How can a small helical protein cover a surface that mixes an aromatic side chain, charges of both signs and loops rich in hydrogen-bonding groups? That is the problem this site on a transcriptional regulator poses for a 68-residue minibinder. Every structure and every change in binding described here is computed, not measured.

Target sequence: MKVKMYGSTDSVSSAKAQRWLDNHQLIYQFVDLDKKQLTREEVAELCHLENVYVERLFIVWSTAFKKIQSDFSSNGEEQLLLLCKKHHHLLRRPLIIIDDVLFVGYNERLLEELILQD

Starting binder: SFDDLTDEEQVSISKRVNDLLAGVSDEDYLEIVRRYFALMMEAERNGEDVTPEQIEASIRELIEALEQ

Predicted complex (target, then binder):
Amino acid sequence: MKVKMYGSTDSVSSAKAQRWLDNHQLIYQFVDLDKKQLTREEVAELCHLENVYVERLFIVWSTAFKKIQSDFSSNGEEQLLLLCKKHHHLLRRPLIIIDDVLFVGYNERLLEELILQD
Amino acid sequence: SFDDLTDEEQVSISKRVNDLLAGVSDEDYLEIVRRYFALMMEAERNGEDVTPEQIEASIRELIEALEQ
Repeated sequence: MKVKMYGSTDSVSSAKAQRWLDNHQLIYQFVDLDKKQLTREEVAELCHLENVYVERLFIVWSTAFKKIQSDFSSNGEEQLLLLCKKHHHLLRRPLIIIDDVLFVGYNERLLEELILQD
Repeated sequence: SFDDLTDEEQVSISKRVNDLLAGVSDEDYLEIVRRYFALMMEAERNGEDVTPEQIEASIRELIEALEQ
């Protein structure tokens, strides 16, 4: 089982997600979004997951998002990279990838449902 | 509006709001965003200033409205 988590160490929801992973003895790669931005490779990984769109990944308070209109139909990888660089603080946290399934935020019930179906 | 806040304020309120929204379903999240934009467009039309505290309060109220 491959687990990767993007989060912030001072976020309550990120801390809850890390505790959940630890309690289930899951080894995970942790990326601290307060210390780095997503790399091109990390953005590419996100773009290849199902059900990925701008409104799911970002808190879309800025009027800049209204102009962009979350169309990832083409050039989505490059567009997402630019958004991550310009609006890093608007990324939702945590982002949890378990075996190529993306979870945004922390929902214990959904996480347990996926993991326990082993 | 959110765009009028300083960078430090934007970062701070984004982290707080993110934690409030972390457990909300994808459907409820999208509805909250839609209603929030409507509220902010109305405030801008009326020339009202928006503070980080008002942003947080609005989001809490929207979450509660959808949980009813």

At the outset, the binder's first helix meets target Asp10 to Ser13, His89 and Arg93, while all three of its helices touch target Trp61. All mutations are in the binder, and each mutant is built on the running best, initially this starting design.

## Mutant 1

Q: What follows from changing phenylalanine 2 to arginine, lysine 15 to asparagine, tyrosine 29 to tryptophan and isoleucine 59 to valine?

A: The set is predicted to be severely damaging and is discarded. Binder Phe2 and Ile59 originally rest against target Trp61, Lys15 pairs with target Asp10 and Asp34, and Tyr29 hydrogen-bonds to the backbone of target Phe58. The mutant cannot be placed reliably, and no single mutation can be blamed.

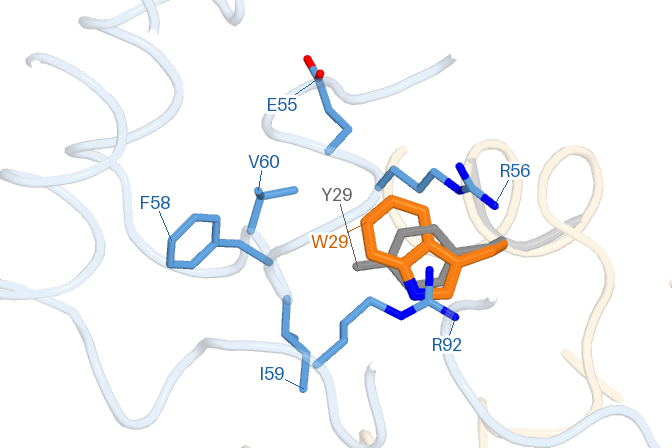
Tyrosine 29 to tryptophan, overlaid on the earlier pose near target Phe58 and Arg92, with the old side chain gray, the new one orange and target residues blue. Here and below, any dashes link polar atoms that lie close in one sampled model; only those that persist from model to model count as bonds in the text.

## Mutant 2

Q: How does the binder fare with asparagine 18 to glutamate and leucine 21 to isoleucine?

A: The pair is predicted to be very damaging, so the starting design stays. Binder Asn18 hydrogen-bonds to the backbone of target Arg93, and Leu21 touches target Trp61. No dependable arrangement emerges for the mutant, leaving the cause unresolved.

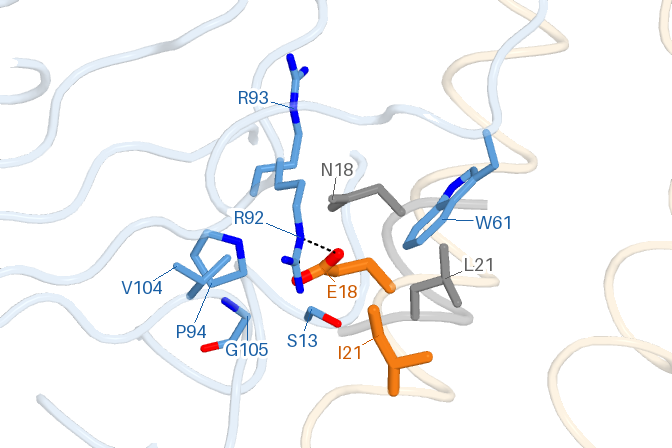
Asparagine 18 to glutamate and leucine 21 to isoleucine, with target Trp61, Arg92 and Arg93.

## Mutant 3

Q: What comes of alanine 22 to serine with tyrosine 36 to phenylalanine?

A: This is predicted to be advantageous and becomes the running best. Binder Ser22 keeps alanine's backbone hydrogen bond with target Tyr106 and adds one from its hydroxyl to that residue's backbone. Phe36 lies against target Trp61 as tyrosine does. The added bond may outweigh the packing lost on target Ile59 and Val60, though either mutation could be responsible.

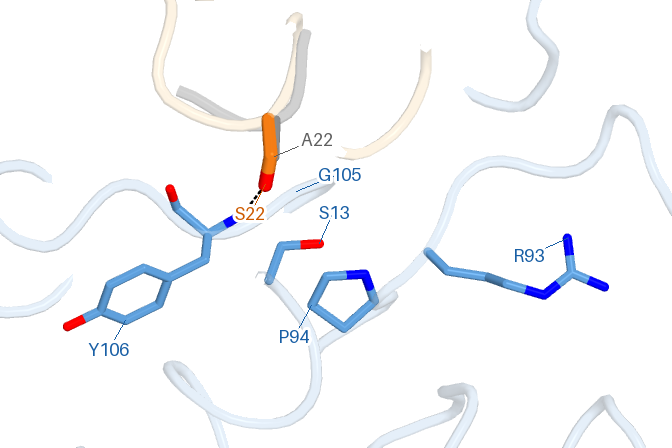
Alanine 22 to serine, with target Ser13, Gly105 and Tyr106.

## Mutant 4

Q: What is the effect of aspartate 19 to proline, serine 25 to asparagine and leucine 30 to valine?

A: Predicted to be severely damaging, these mutations are dropped. Binder Asp19 hydrogen-bonds to target Ser11 and Ser13 and the backbone of Val12 and Ser13. Leu30 touches target Tyr53, while Ser25 has no lasting partner. The mutant's placement is uncertain, plausibly because proline removes the carboxylate and strains the helix.

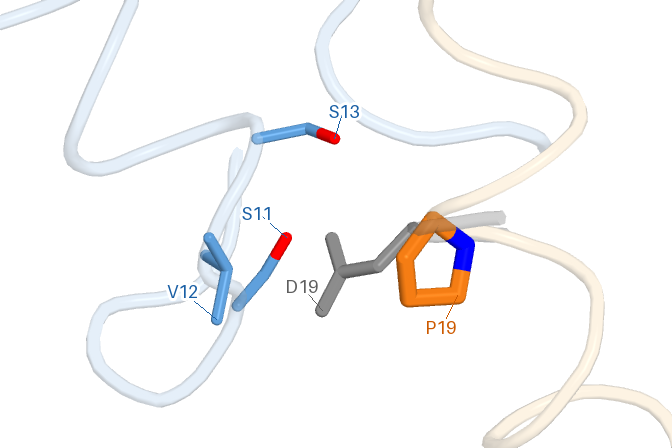
Aspartate 19 to proline, with target Ser11, Val12 and Ser13.

## Mutant 5

Q: What happens with aspartate 3 to glutamate and serine 22 to alanine?

A: The pair is predicted to be tolerated, with no clear change, and is not adopted. Binder Ala22 gives up the hydroxyl bond to target Tyr106. Glu3 trades aspartate's bonds to the side chains of target Ser62 and Thr63 for one to the backbone of Ala64, keeping the Thr63 backbone bond. The effects may be small or may cancel.

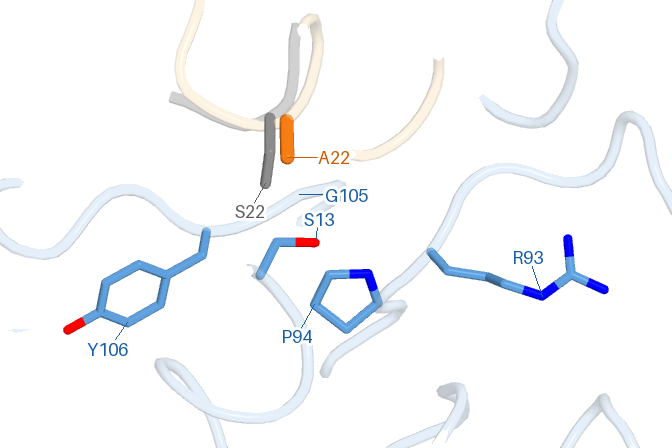
Serine 22 to alanine, with target Ser13 and Tyr106.

## Mutant 6

Q: And if aspartate 3 to glutamate comes with tyrosine 29 to glutamate?

A: This combination is predicted to be highly damaging and is rejected. No trustworthy complex results. Since Glu3 is tolerated in mutant 5, suspicion falls on losing binder Tyr29, which lies against target Arg92 and bonds to the backbone of target Phe58. Glutamate offers neither its ring nor its hydroxyl.

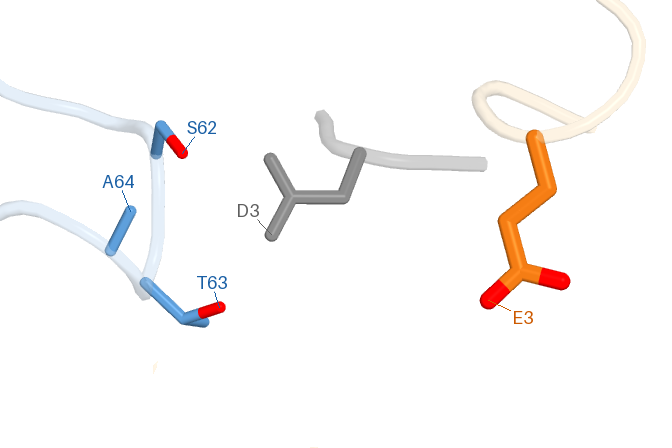
Aspartate 3 to glutamate, overlaid on the earlier pose near target Ser62, Thr63 and Ala64.

## Mutant 7

Q: How do aspartate 19 to glutamate, leucine 30 to valine and phenylalanine 36 to arginine perform?

A: Together they are predicted to be severely damaging, and none is kept. The original residues meet target Ser11 to Ser13, Tyr53 and Trp61, respectively. Putting a charge in place of the nonpolar ring of binder Phe36 may be costly, but without a reliable complex that remains a guess.

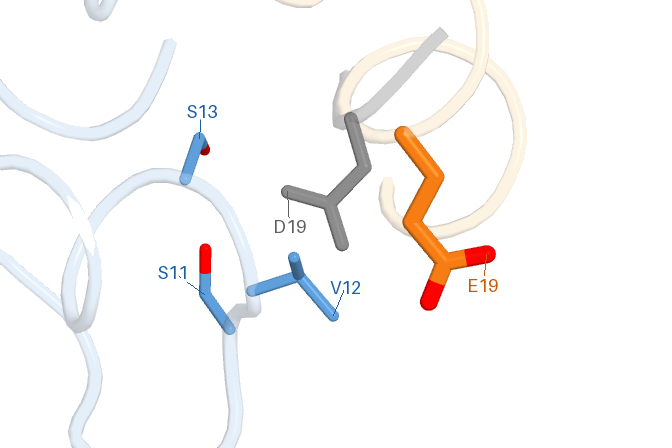
Aspartate 19 to glutamate, overlaid on the earlier pose near target Ser11, Val12 and Ser13.

## Mutant 8

Q: What about phenylalanine 37 to leucine with isoleucine 55 to tyrosine?

A: The mutant is predicted to be damaging and is set aside. Binder Phe37 leans on target Lys66, whereas leucine only grazes target Val60 and Trp61. Tyr55 keeps isoleucine's contact with target Trp61. Binder Phe2 and Asp3 also lose contacts around target Ser62 and Thr63, suggesting a shift along that edge.

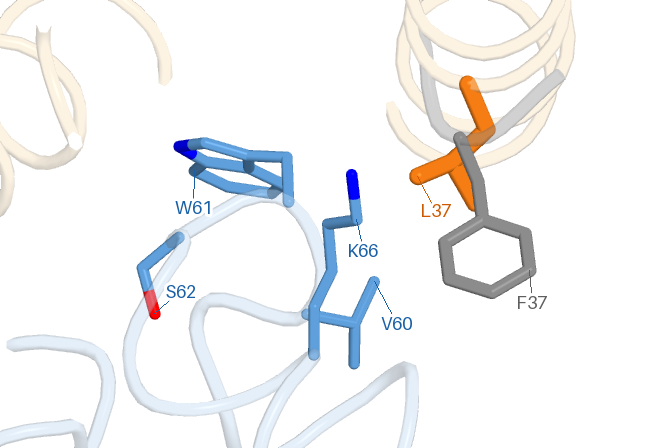
Phenylalanine 37 to leucine, with target Val60, Trp61 and Lys66.

## Mutant 9

Q: What results from asparagine 18 to isoleucine and serine 25 to alanine?

A: They are predicted to be tolerated, leaving the running best unchanged. Binder Ile18 loses the hydrogen bond to target Arg93 but nestles against target Ile59, Arg92 and Arg93, so nonpolar contact may compensate. Ala25 brushes target Asn107, where serine has no consistent contact.

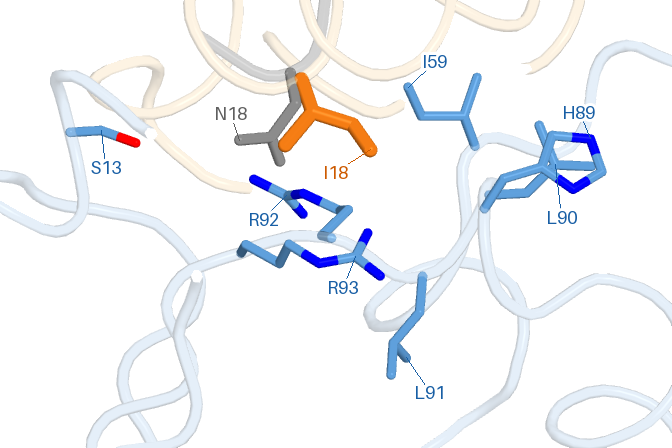
Asparagine 18 to isoleucine, with target Ile59, Arg92 and Arg93.

## Mutant 10

Q: How does the design respond to aspartate 3 to tyrosine and valine 24 to glutamate?

A: The change is predicted to be damaging and is not retained. Binder Tyr3 rests on target Thr63 without aspartate's hydrogen bonds, and neighboring Phe2 loses target Leu90. Position 24 skims target Asn107 either way, so the missing polar bonds are the likelier cause.

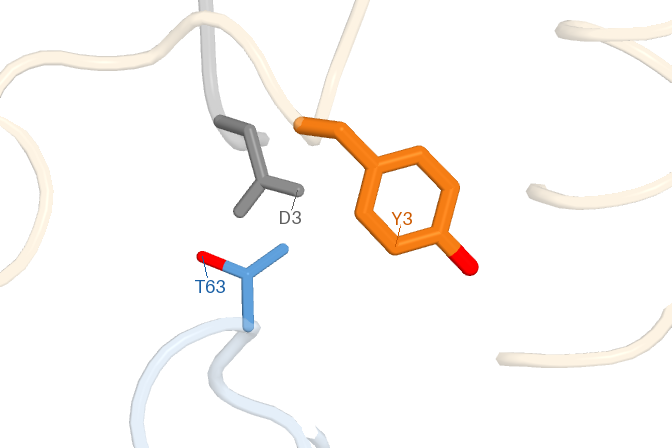
Aspartate 3 to tyrosine near target Thr63, with the old binder overlaid on the new pose.

## Mutant 11

Q: What do asparagine 18 to arginine and aspartate 19 to methionine do?

A: They are predicted to be very damaging and are discarded. The binder has no convincing position on the target. Its Arg18 would bring positive charge near target Arg93, and Met19 could not reproduce aspartate's hydrogen bonds around target Ser13. Either might contribute.

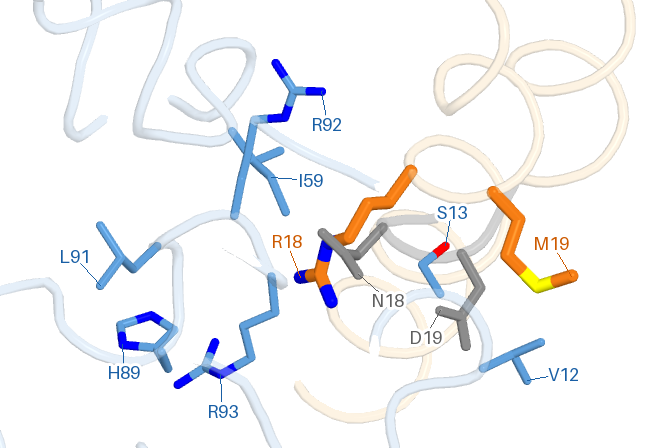
Asparagine 18 to arginine and aspartate 19 to methionine, with target Val12, Ser13, Arg92 and Arg93.

## Mutant 12

Q: What is the outcome of aspartate 19 to tyrosine with valine 33 to phenylalanine?

A: The running best stands, as the pair is predicted to be severely damaging. New contacts cannot be assigned. Binder Tyr19 presumably disrupts the bonds to target Ser11 and Ser13, while Phe33 may crowd the spot where valine meets target Val60.

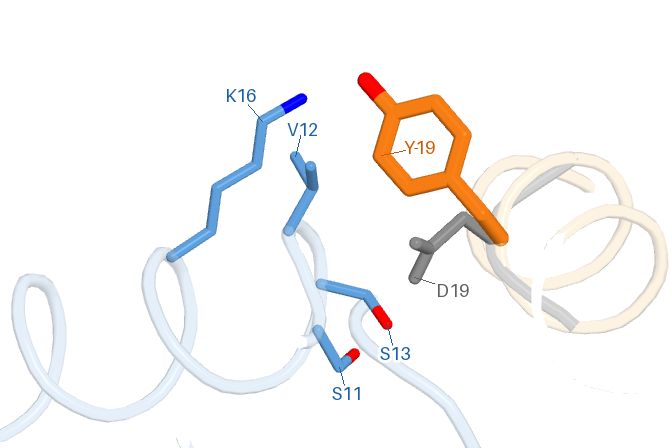
Aspartate 19 to tyrosine, overlaid on the earlier pose near target Ser11, Ser13 and Lys16.

## Mutant 13

Q: What follows from lysine 15 to histidine, leucine 21 to tryptophan, valine 33 to tryptophan and phenylalanine 36 to tyrosine?

A: This set is predicted to be highly damaging and is dropped. No credible complex forms. Histidine probably weakens the salt bridge from binder Lys15 to target Asp10, and the tryptophans may be too bulky beside target Arg92 and Val60. Tyr36, present in the starting binder, is less suspect.

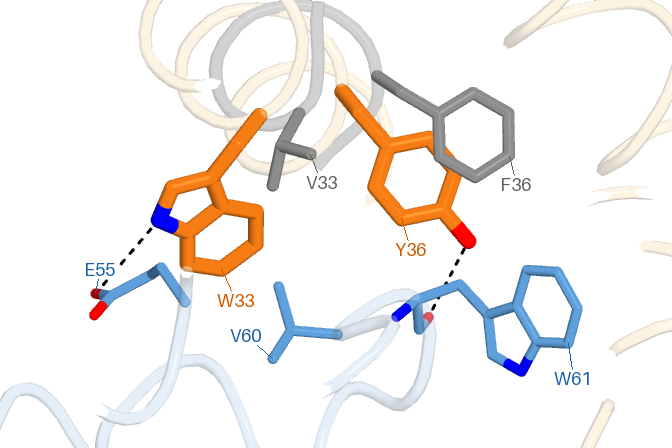
Valine 33 to tryptophan and phenylalanine 36 to tyrosine, with target Glu55, Val60 and Trp61.

## Mutant 14

Q: How do phenylalanine 2 to tyrosine, isoleucine 13 to leucine, leucine 21 to valine and leucine 66 to valine fare?

A: Predicted to be advantageous together, all four enter the running best. Binder Val21 sits against target Trp61, whereas leucine only brushes target Arg92. Tyr2 keeps target Ser62 but loses Trp61 and Leu90, and positions 13 and 66 make no persistent contact before or after. Binder Tyr29 gains target Trp61 as Ile55 loses it. Repacking around that ring may help, but the contacts give no clear explanation.

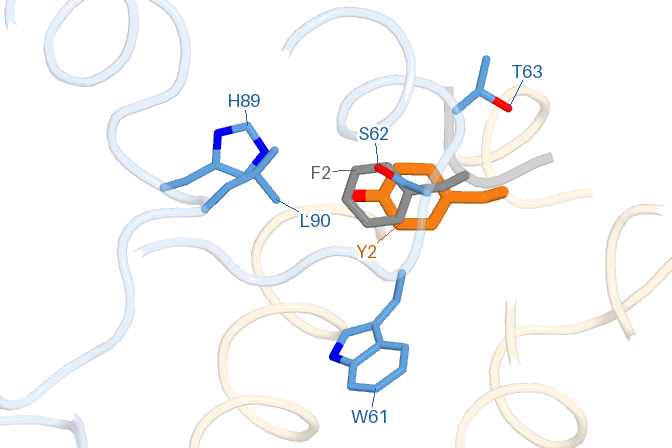
Phenylalanine 2 to tyrosine, with target Trp61, Ser62 and Leu90.

## Mutant 15

Q: What happens with aspartate 19 to glutamate and glycine 23 to aspartate?

A: The pair is predicted to be advantageous and is carried forward. Binder Glu19 preserves aspartate's hydrogen bonds and adds packing against target Ser11. A carboxylate suits this spot, where a target helix begins and exposes backbone NH groups. Asp23 keeps glycine's backbone bond to target Asn107 and now also rests against it. Either mutation may supply the gain, and Glu19 looks unlikely to explain mutant 7 alone.

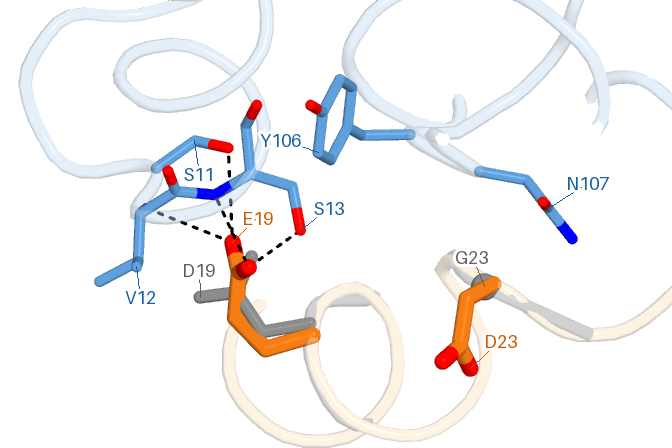
Aspartate 19 to glutamate and glycine 23 to aspartate, with target Ser11, Ser13 and Asn107.

## Mutant 16

Q: What comes of asparagine 18 to tryptophan, glutamate 19 to histidine, tyrosine 29 to glutamate and phenylalanine 37 to aspartate?

A: The mutant is predicted to be severely damaging and is rejected. It replaces the binder's partners for target Arg93, Ser13, Phe58 and Trp61 all at once and cannot be positioned with confidence. Losing the hydrogen bonds of binder Glu19 and Tyr29 is a plausible cause.

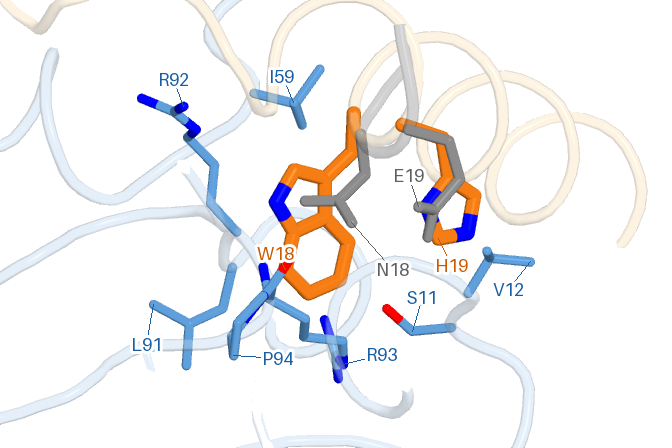
Asparagine 18 to tryptophan and glutamate 19 to histidine, overlaid on the earlier pose near target Ser11, Val12 and Arg93.

## Mutant 17

Q: What is the effect of glutamate 19 to serine and phenylalanine 37 to methionine?

A: It is predicted to be very damaging, and neither is kept. Binder Ser19 scarcely reaches target Ser13, losing glutamate's whole network. Met37 only grazes target Val60, where phenylalanine covers target Val60, Trp61 and Lys66. Binder Asp3 also loses its bond to target Thr63, and extra contacts from Asn18 apparently do not compensate.

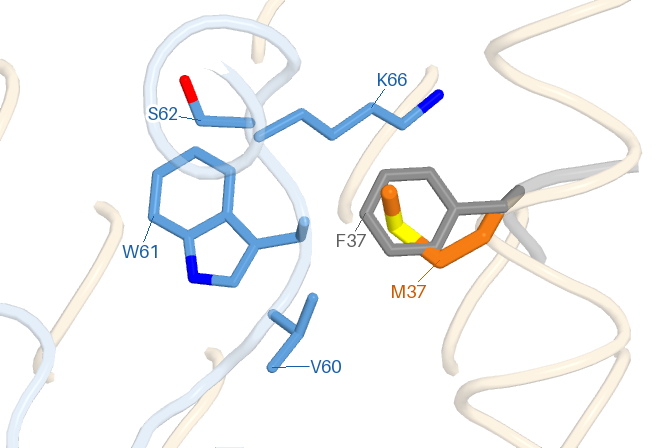
Phenylalanine 37 to methionine, with target Val60, Trp61 and Lys66.

## Mutant 18

Q: How does the binder fare with aspartate 4 to asparagine, glutamine 10 to serine and phenylalanine 37 to glycine?

A: The trio is predicted to be advantageous and becomes the running best. Binder Ser10 hydrogen-bonds to target His89, which glutamine only skims. Position 4 has no regular partner either way, and Gly37 gives up all of phenylalanine's packing. The new bond may help, though it is not tested alone. The ring appears dispensable here, pointing to the loss of Glu19 as the main problem in mutant 17.

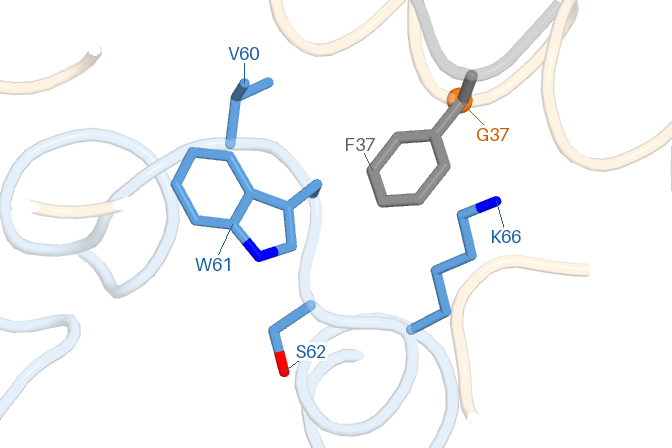
Phenylalanine 37 to glycine, with target Val60, Trp61 and Lys66.

## Mutant 19

Q: What results from leucine 13 to methionine, lysine 15 to arginine, tyrosine 29 to arginine and isoleucine 59 to tryptophan?

A: The set is predicted to be highly damaging and is discarded. Binder Leu13 and Ile59 both touch target Trp61 in the running best, and Lys15 pairs with target Asp10. The mutant has no dependable placement. Its Arg29 may repel target Arg92, where tyrosine normally lies, and its Trp59 may crowd target Trp61.

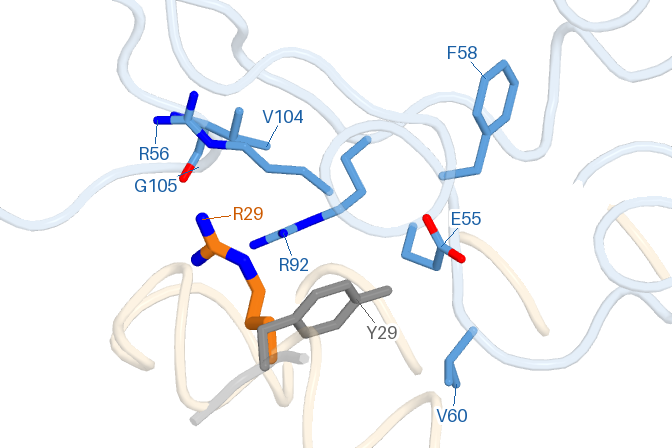
Tyrosine 29 to arginine, overlaid on the earlier pose near target Arg56, Phe58 and Arg92.

## The resulting design

The overall best is mutant 18, which also carries the mutations of mutants 3, 14 and 15 and is predicted to bind far better than the start.

Final binder: SYDNLTDEESVSLSKRVNELVSDVSDEDYLEIVRRFGALMMEAERNGEDVTPEQIEASIRELIEAVEQ

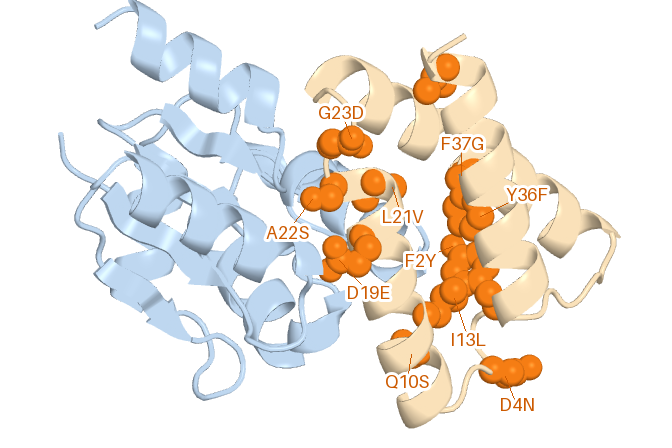
The final complex, with the target pale blue, the binder pale orange and side chains that differ from the start as orange spheres.

## What this target wants

The predictions favor a carboxylate at binder position 19, facing target Ser11 to Ser13, and tyrosine at 29, against target Phe58 and Arg92. Every mutant lacking either fares far worse, although always alongside other mutations. They also favor a largely nonpolar surround for target Trp61, supplied by binder Tyr2, Leu13, Val17, Phe36, Ile55 and Ile59, with compact Val33 against target Val60.

Around these, the favored design hydrogen-bonds through Asp3, Ser10, Ser22 and the backbone of Asp23 to target Thr63, His89, Tyr106 and Asn107, respectively. Binder Lys15 and Asp26 form salt bridges with target Asp10 and Arg56. Position 18 accepts asparagine or isoleucine, and position 37 can do without a side chain.

As far as combined mutations can show, the predictions argue against charged or very large residues at binder position 18, bulky rings at 3, 21, 33 or 59, and arginine at 36. Above all, they favor keeping the acid at 19 and the tyrosine at 29.